The target is an HTH cro/C1-type domain-containing protein from Rhodobacterales.

Target sequence: MKNAETSTNDKYPYAEIGRRLRVLRETTGMNKADYAAICGYNYTRYINWESGHRRMMPDDAIILCEKFGVTLDFIYRGIEAQLPHSLLIAMSSKPRDKATKMSNETPE

Starting nanobody binder, numbered sequentially along the chain: QVQLVESGGGLVQAGGSLRLSCAASGFTVSTYNMYWYRQAPGKEREWVAAILSASGSLEYADSVKGRFTISRDNAKNTVYLQMNSLKPEDTAVYYCYVFINQGYWGQGTQVTVSA

Co-folded model of the target and the binder:
């Protein structure tokens, strides 16, 4: 069910929005505190948005659109059609791990 | 095969400057957000700077604003970090980072700033 909030989690009614916010943040490698800071967000408000406990308001979502090239349709509805290339692979591949260190020395 | 190789680190006196390079292969630097991170001994890795591909925005941690500049050279497929007015607290291993289908890190380059 695309864009649907989970019916089994009343404490987190905006979990799908929160998941997309989390995936966007995770592509940066930043923890929540650093990420909130570069976006100009209050930390407590941001963690409530990412968890899905509260819904991010459009004025705050526009900051992400300006910085990362995401759209309001992506954030609120999960529509990926106009995402920048740097995010399309991340959203379709779902991050599995934090970062993997790469070296030019030895093949794995 | 995605590969990131940092270079340009070294020993420098406080107030000095260094330019780090991150040579990338296996992808085009202009199409992905590129980041610099650093890690001092015994500390967590911390974000330093980013160049965001969609907006062209340059972003910096508060601790380095006005002193560090991130840039890229698309012909060389390389990202740079120009570090000016260096302080002893800038001492760390500096890493280049990109997310494609997963996060990729370089092996890092050591920067040591003496008082």
């Amino acid at each position: 069910m695309k864009n649907a909030e989970t019916s089994t989690n009343d404490k987190y009614p905006y979990a799908e929005i929160g998941r997309r916010l989390r995936v966007l943040r995770e592509t940066t490698g930043m923890n929540k505190a650093d990420y909130a800071a570069i976006c100009g967000y209050n930390y407590t408000r941001y963690i409530n948005w990412e968890s899905g406990h509260r819904r991010m308001m459009p004025d705050d979502a526009i900051i992400l659109c300006e910085k990362f090239g995401v759209t309001l349709d992506f954030i609120y509805r999960g529509i990926e059609a106009q995402l920048p290339h740097s995010l399309l692979i991340a959203m379709s591949s779902k991050p599995r791990d934090k970062a993997t260190k790469m070296s030019n020395e030895t093949p794995e | 095969q995605v590969q990131l190789v940092e270079s340009g680190g070294g020993l420098v006196q406080a107030g000095g400057s260094l330019r780090l390079s991150c040579a990338a292969s296996g992808f085009t630097v202009s199409t992905y957000n590129m980041y610099w991170y650093r890690q001092a001994p015994g500390k967590e890795r911390e974000w330093v700077a980013a160049i965001l591909s969609a907006s062209g925005s340059l972003e910096y941690a508060d601790s380095v604003k006005g002193r560090f500049t991130i840039s890229r050279d698309n012909a060389k497929n390389t990202v740079y970090l120009q570090m000016n007015s260096l302080k002893p607290e800038d001492t760390a291993v500096y890493y280049c980072y990109v997310f494609i289908n997963q996060g990729y890190w370089g092996q890092g380059t050591q920067v040591t700033v003496s008082a």

All structures here are modeled, and every effect on binding is a prediction drawn from them rather than a measurement.

T31→Q/N33→T/G103→V in the binder is computed to be strongly unfavorable. The original residues only graze the target: T31 near H85 and S86, N33 near F68 and S86, and G103 near T100. The variant has no reliable placement, which these light contacts do not explain. The starting sequence remains the working design, on which the next variant is built.

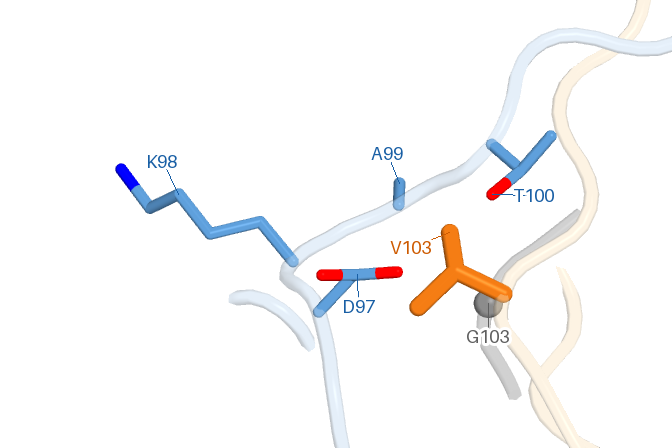
G103→V laid onto the earlier pose near target D97, K98, A99 and T100, with the old side chain gray, the new one orange and target residues blue. Here and below, any dashes link polar atoms that lie close in one sampled model; the description keeps to bonds found in a majority of the models.

S55→E is expected to reduce affinity sharply. In CDR2, S55 hydrogen-bonds to the backbone of target K67, whereas the glutamate variant finds no dependable binding position. The longer, negatively charged side chain may fit poorly beside target E66. Serine stays.

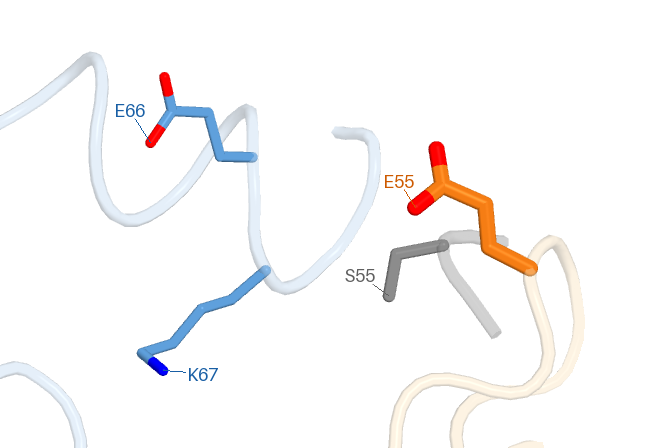
S55→E superimposed on the earlier pose, beside target E66 and K67.

Y32→D/S55→T leaves predicted affinity about the same and is not adopted. The pose shifts, CDR1 position 32 goes from resting against target S86 to brushing it, and T55 exchanges the K67 backbone bond for a faint contact with target E66. That bond appears dispensable here, suggesting that glutamate's trouble lies in its length or charge.

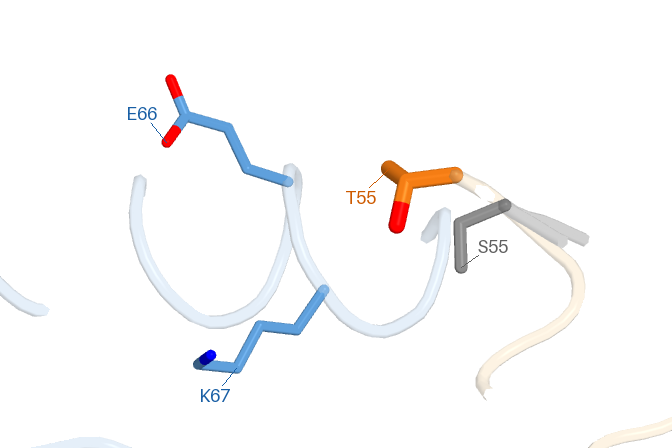
S55→T with target E66 and K67.

For Y32→R/E59→Q/N101→L, the computed effect is highly unfavorable, and the variant is dropped. Beforehand, Y32 lies against target S86, E59 forms a salt bridge with target K67, and N101 skims target I89 and S93. No trustworthy pose remains. Neutral glutamine cannot keep the salt bridge, a plausible cost, though the other mutations may contribute.

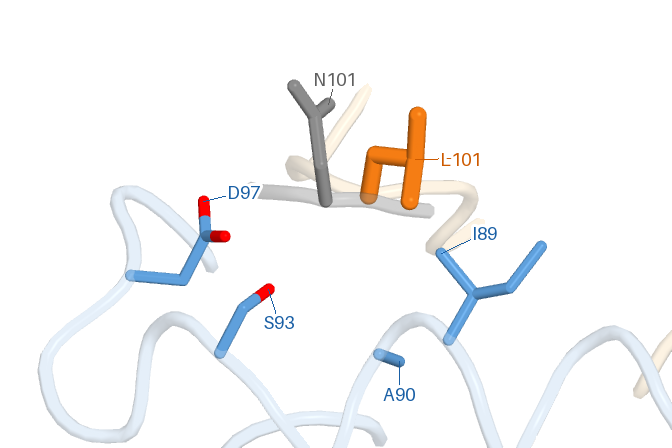
N101→L near target I89, A90, S93 and D97.

A large reduction in affinity is expected from Y32→F/Y35→K. F32 would retain the ring that meets target S86, but K35 puts a flexible, charged chain where a CDR1 tyrosine covers target T28 and M30. The model cannot place the variant with confidence. Position 35 is the likelier cause, although it is not isolated, and both tyrosines stay.

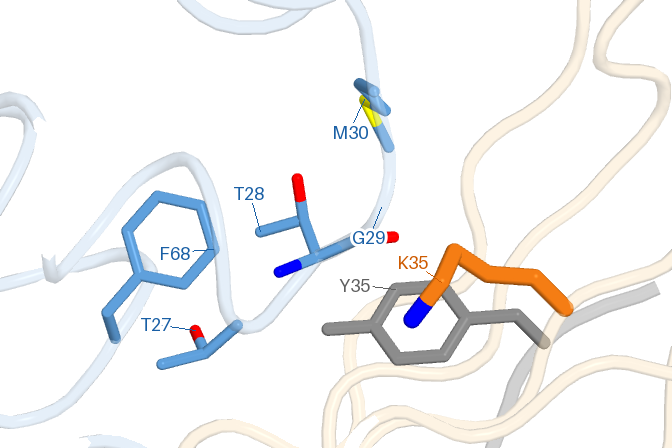
Y35→K among target T27, T28, G29, M30 and F68.

T31→H/S53→N/G103→F is computed to be unfavorable and is set aside. All three mutations enlarge residues at the margin of the interface, where T31 and S53 lie close to target S86 and G103 to target T100. The resulting pose is uncertain, and the sparse original contacts single out no cause.

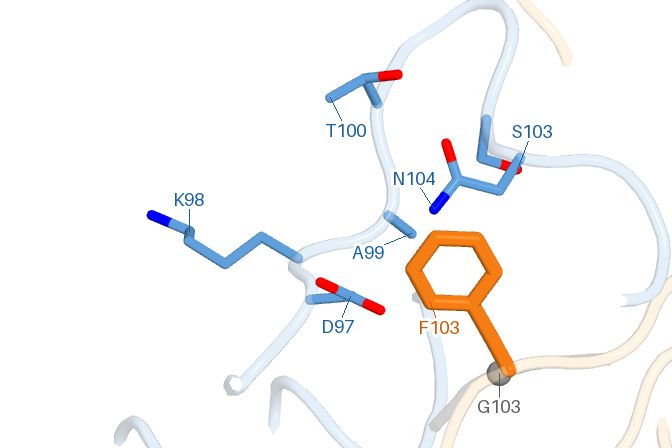
G103→F beside the target stretch D97 to T100, with S103 and N104.

With Y35→R/S55→M/G103→S, affinity is expected to fall steeply, so the working design stands. The mutations remove the ring on target T28 and M30, the hydroxyl that bonds to the target K67 backbone, and the glycine near target T100. No convincing complex emerges. Arginine may suit the methionine surface poorly, but its effect cannot be separated from the others.

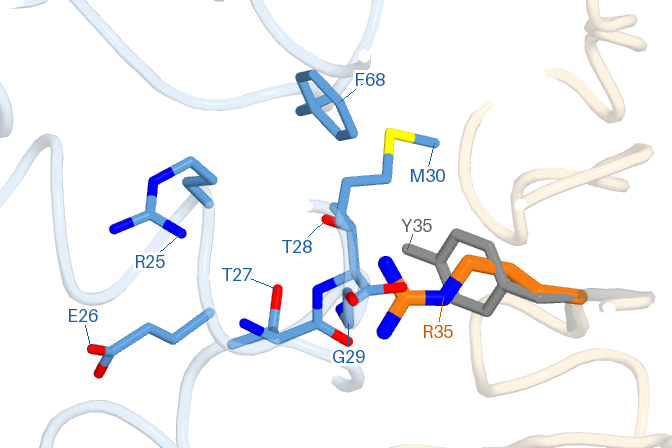
Y35→R overlaid on the earlier pose, with target R25 to M30 and F68.

Y35→N alone is computed to be very unfavorable. The tyrosine's contact with target T28 and M30 gives way to a complex with no settled arrangement. A short polar amide probably cannot replace the broad ring against these side chains. This variant isolates the importance of Y35, which is retained.

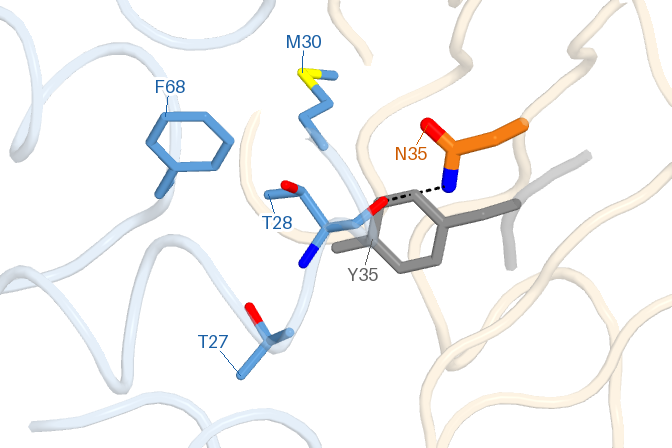
Y35→N facing target T27, T28, M30 and F68.

The CDR3 pair Y97→L/F99→L is expected to reduce affinity greatly and is discarded. Y97 normally sits on target T28 and G29, and F99 on target T27, A90 and P95. With two leucines, the pose becomes unreliable. Hydrophobicity alone seems insufficient at one or both sites, perhaps because a branched chain fits differently from a flat ring.

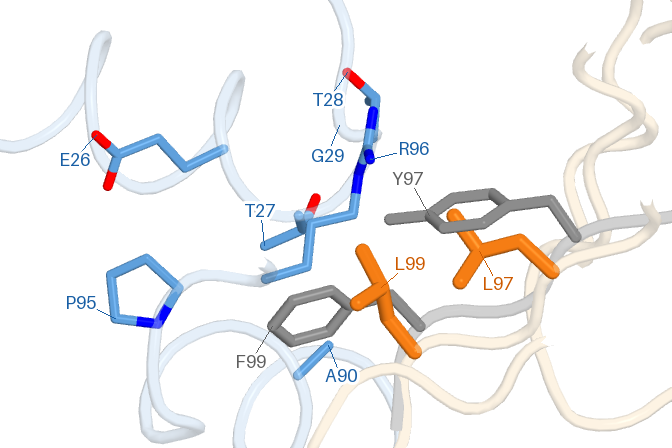
Y97→L/F99→L near target E26 to G29, A90, P95 and R96.

S53→R is computed to be roughly neutral. The CDR2 serine has only a glancing contact with target S86, and arginine makes no persistent contact at all. The position seems to accommodate a long charged chain without using it, and the mutation is not carried forward.

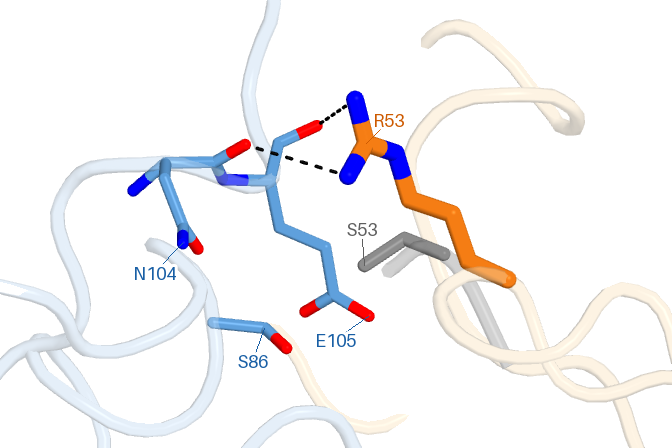
S53→R with target S86, N104 and E105.

F99→Q is expected to enhance affinity, and it enters the working design. Glutamine keeps the contacts with target T27 and A90, gives up P95, and hydrogen-bonds to target S93. As the pose shifts, the binder's I100 backbone also bonds to S93, framework W47 gains contact with target D34, and Y97 loses target G29. A slimmer side chain may let CDR3 settle better against this partly polar surface.

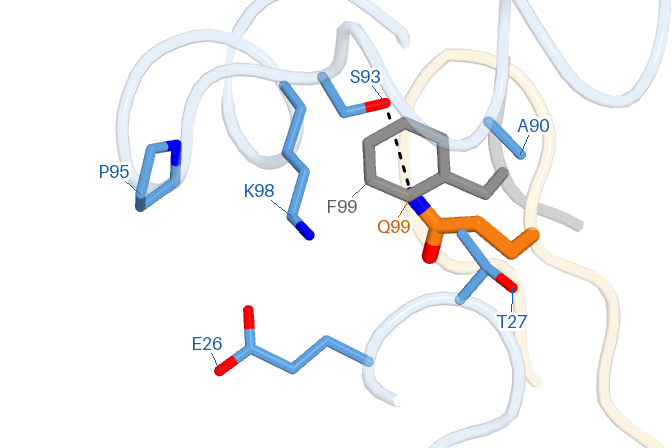
F99→Q among target E26, T27, A90, S93, P95 and K98.

In CDR2, A54→H/S57→D is computed to be favorable. In the current pose A54 meets only target F68, while histidine spreads across K67, F68 and G69. D57 turns the serine's marginal contact with target K67 into a salt bridge. Broader coverage and charge pairing could each account for the gain, and both mutations are carried forward.

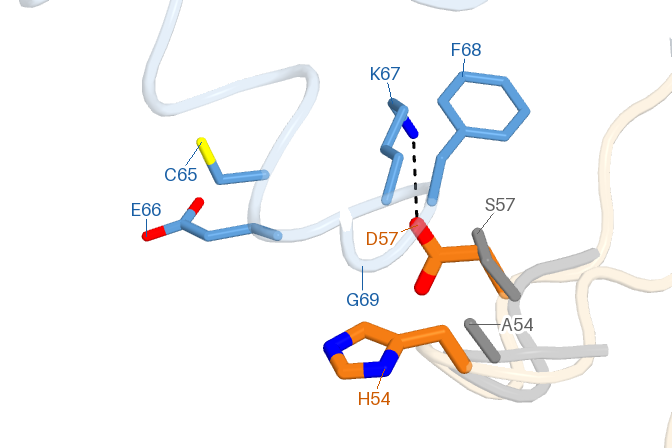
A54→H/S57→D along target C65, E66, K67, F68 and G69.

Little change in affinity is expected from Q102→E. The CDR3 glutamine lightly meets target S93 and K94. After a shift in pose, glutamate only skirts S93 and forms no salt bridge with the lysine. The added charge apparently finds no partner, and the working design is unchanged.

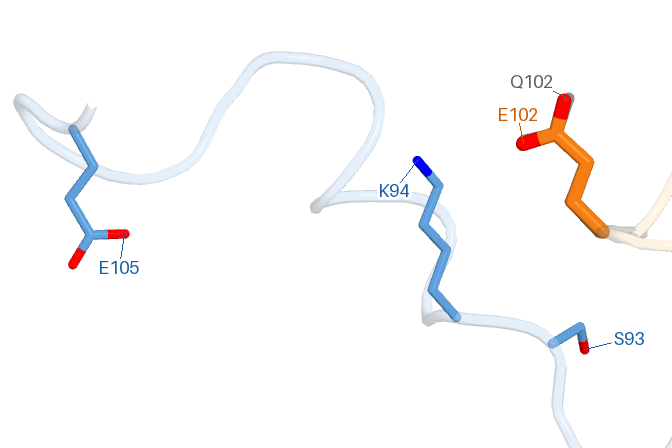
Q102→E near target S93, K94 and E105.

Y35→F/L52→G/G103→P is computed to be heavily unfavorable and is not kept. F35 preserves the ring that covers target T28 and M30 but lacks the hydroxyl. G52 removes the CDR2 side chain lying against target K67 and F68, and proline constrains the backbone near target R96. With no credible pose and three changes, the variant does not show whether phenylalanine alone could serve at 35.

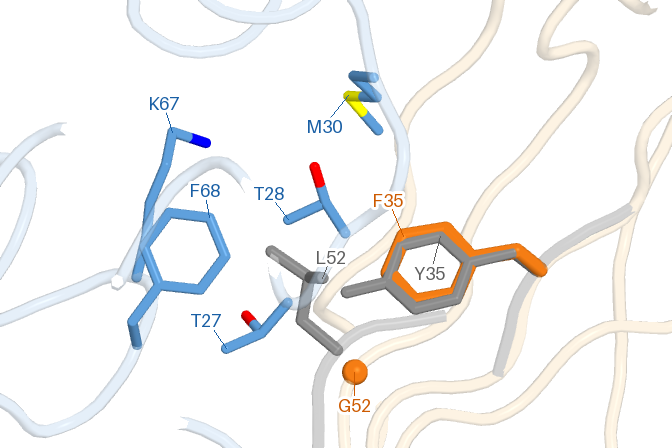
Y35→F/L52→G laid onto the earlier pose, with target T27, T28, M30, K67 and F68.

Affinity is expected to drop substantially with T31→D/Y35→S/L52→E, which is also left behind. In the working design, the T31 backbone bonds to target S86, Y35 covers target T28 and M30, and L52 rests on target K67 and F68. The variant cannot be positioned reliably. Shrinking Y35 may be enough, as with asparagine, and a carboxylate against F68 could add to the cost.

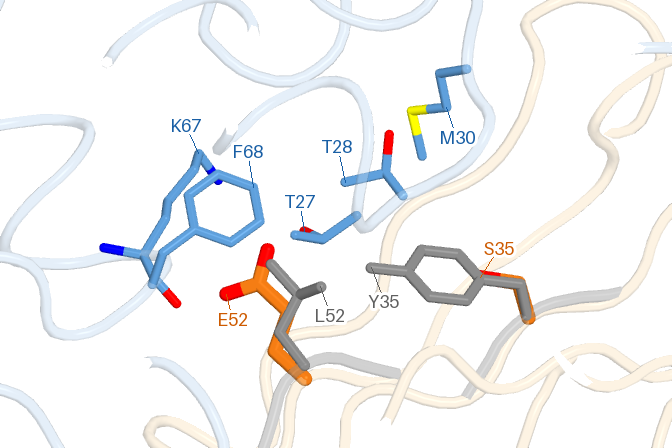
Y35→S/L52→E superimposed on the earlier pose, with target T27, T28, M30, K67 and F68.

N101→S/Q102→E/G103→K in CDR3 is expected to enhance affinity, and all three mutations join the working design. Position 101 loses its backbone bond to target S93 and only brushes I89 and S93, while E102 has no lasting contact. K103, replacing a glycine that grazed target R96, hydrogen-bonds to the backbone of target E26. The pose shifts, and Y97 gains a bond to the target T27 backbone and contact with T28 and G29. The lysine's reach and the reseated tyrosine plausibly explain the gain, though no single mutation can be credited.

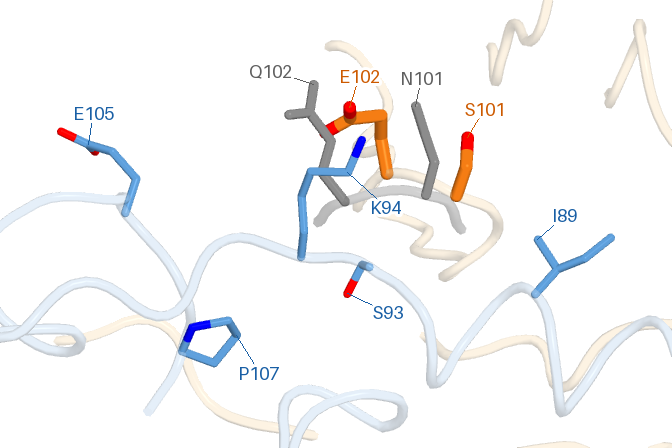
N101→S/Q102→E near target I89, S93, K94, E105 and P107.

The computed effect of G56→N/Q99→A is about neutral, and it is not adopted. Position 56 has no steady contact in either form, and alanine at 99 still meets target T27 and A90. Binder K103 trades its bond to target E26 for bonds to S93 and the K94 backbone. The glutamine amide thus appears dispensable in this setting, consistent with the earlier gain coming partly from removing bulk.

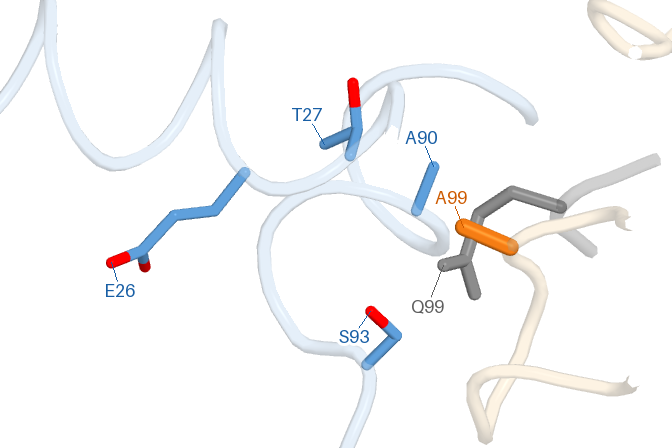
Q99→A with target E26, T27, A90 and S93.

The best design overall carries A54→H/S57→D/F99→Q/N101→S/Q102→E/G103→K. It is computed to be far more favorable than the start, with a confidently modeled interface.

Final sequence: QVQLVESGGGLVQAGGSLRLSCAASGFTVSTYNMYWYRQAPGKEREWVAAILSHSGDLEYADSVKGRFTISRDNAKNTVYLQMNSLKPEDTAVYYCYVQISEKYWGQGTQVTVSA

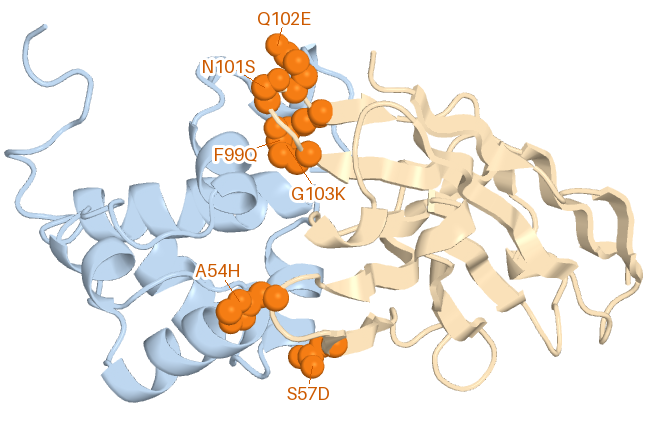
The whole final complex, with the target pale blue, the binder pale orange and side chains that differ from the start as orange spheres.

Against this target, the predictions favor an aromatic surface over target T27 to M30. Binder Y35 has the most direct support. It is joined by Y97, by framework Y37, which hydrogen-bonds to the target backbone from T28 to M30, and by W47 against target M30, D34 and I38, although those last two binder residues are never varied. Around target K67 and F68, the favored arrangement has acidic side chains at binder 57 and 59 to pair with the lysine, leucine at 52, histidine at 54 and a small hydroxyl residue at 55.

In CDR3, the models prefer glutamine to phenylalanine at 99, tolerate alanine there, and favor a loop in which K103 can reach target backbone oxygens. Binder 53, 56 and 102 appear permissive toward the substitutions tried. The predictions argue against a small polar residue at 35 and glutamate at 55. On the weaker evidence of combined mutations, they also discourage a positive charge at 35, removing or charging the side chain at 52, neutralizing E59, and placing leucines at both 97 and 99.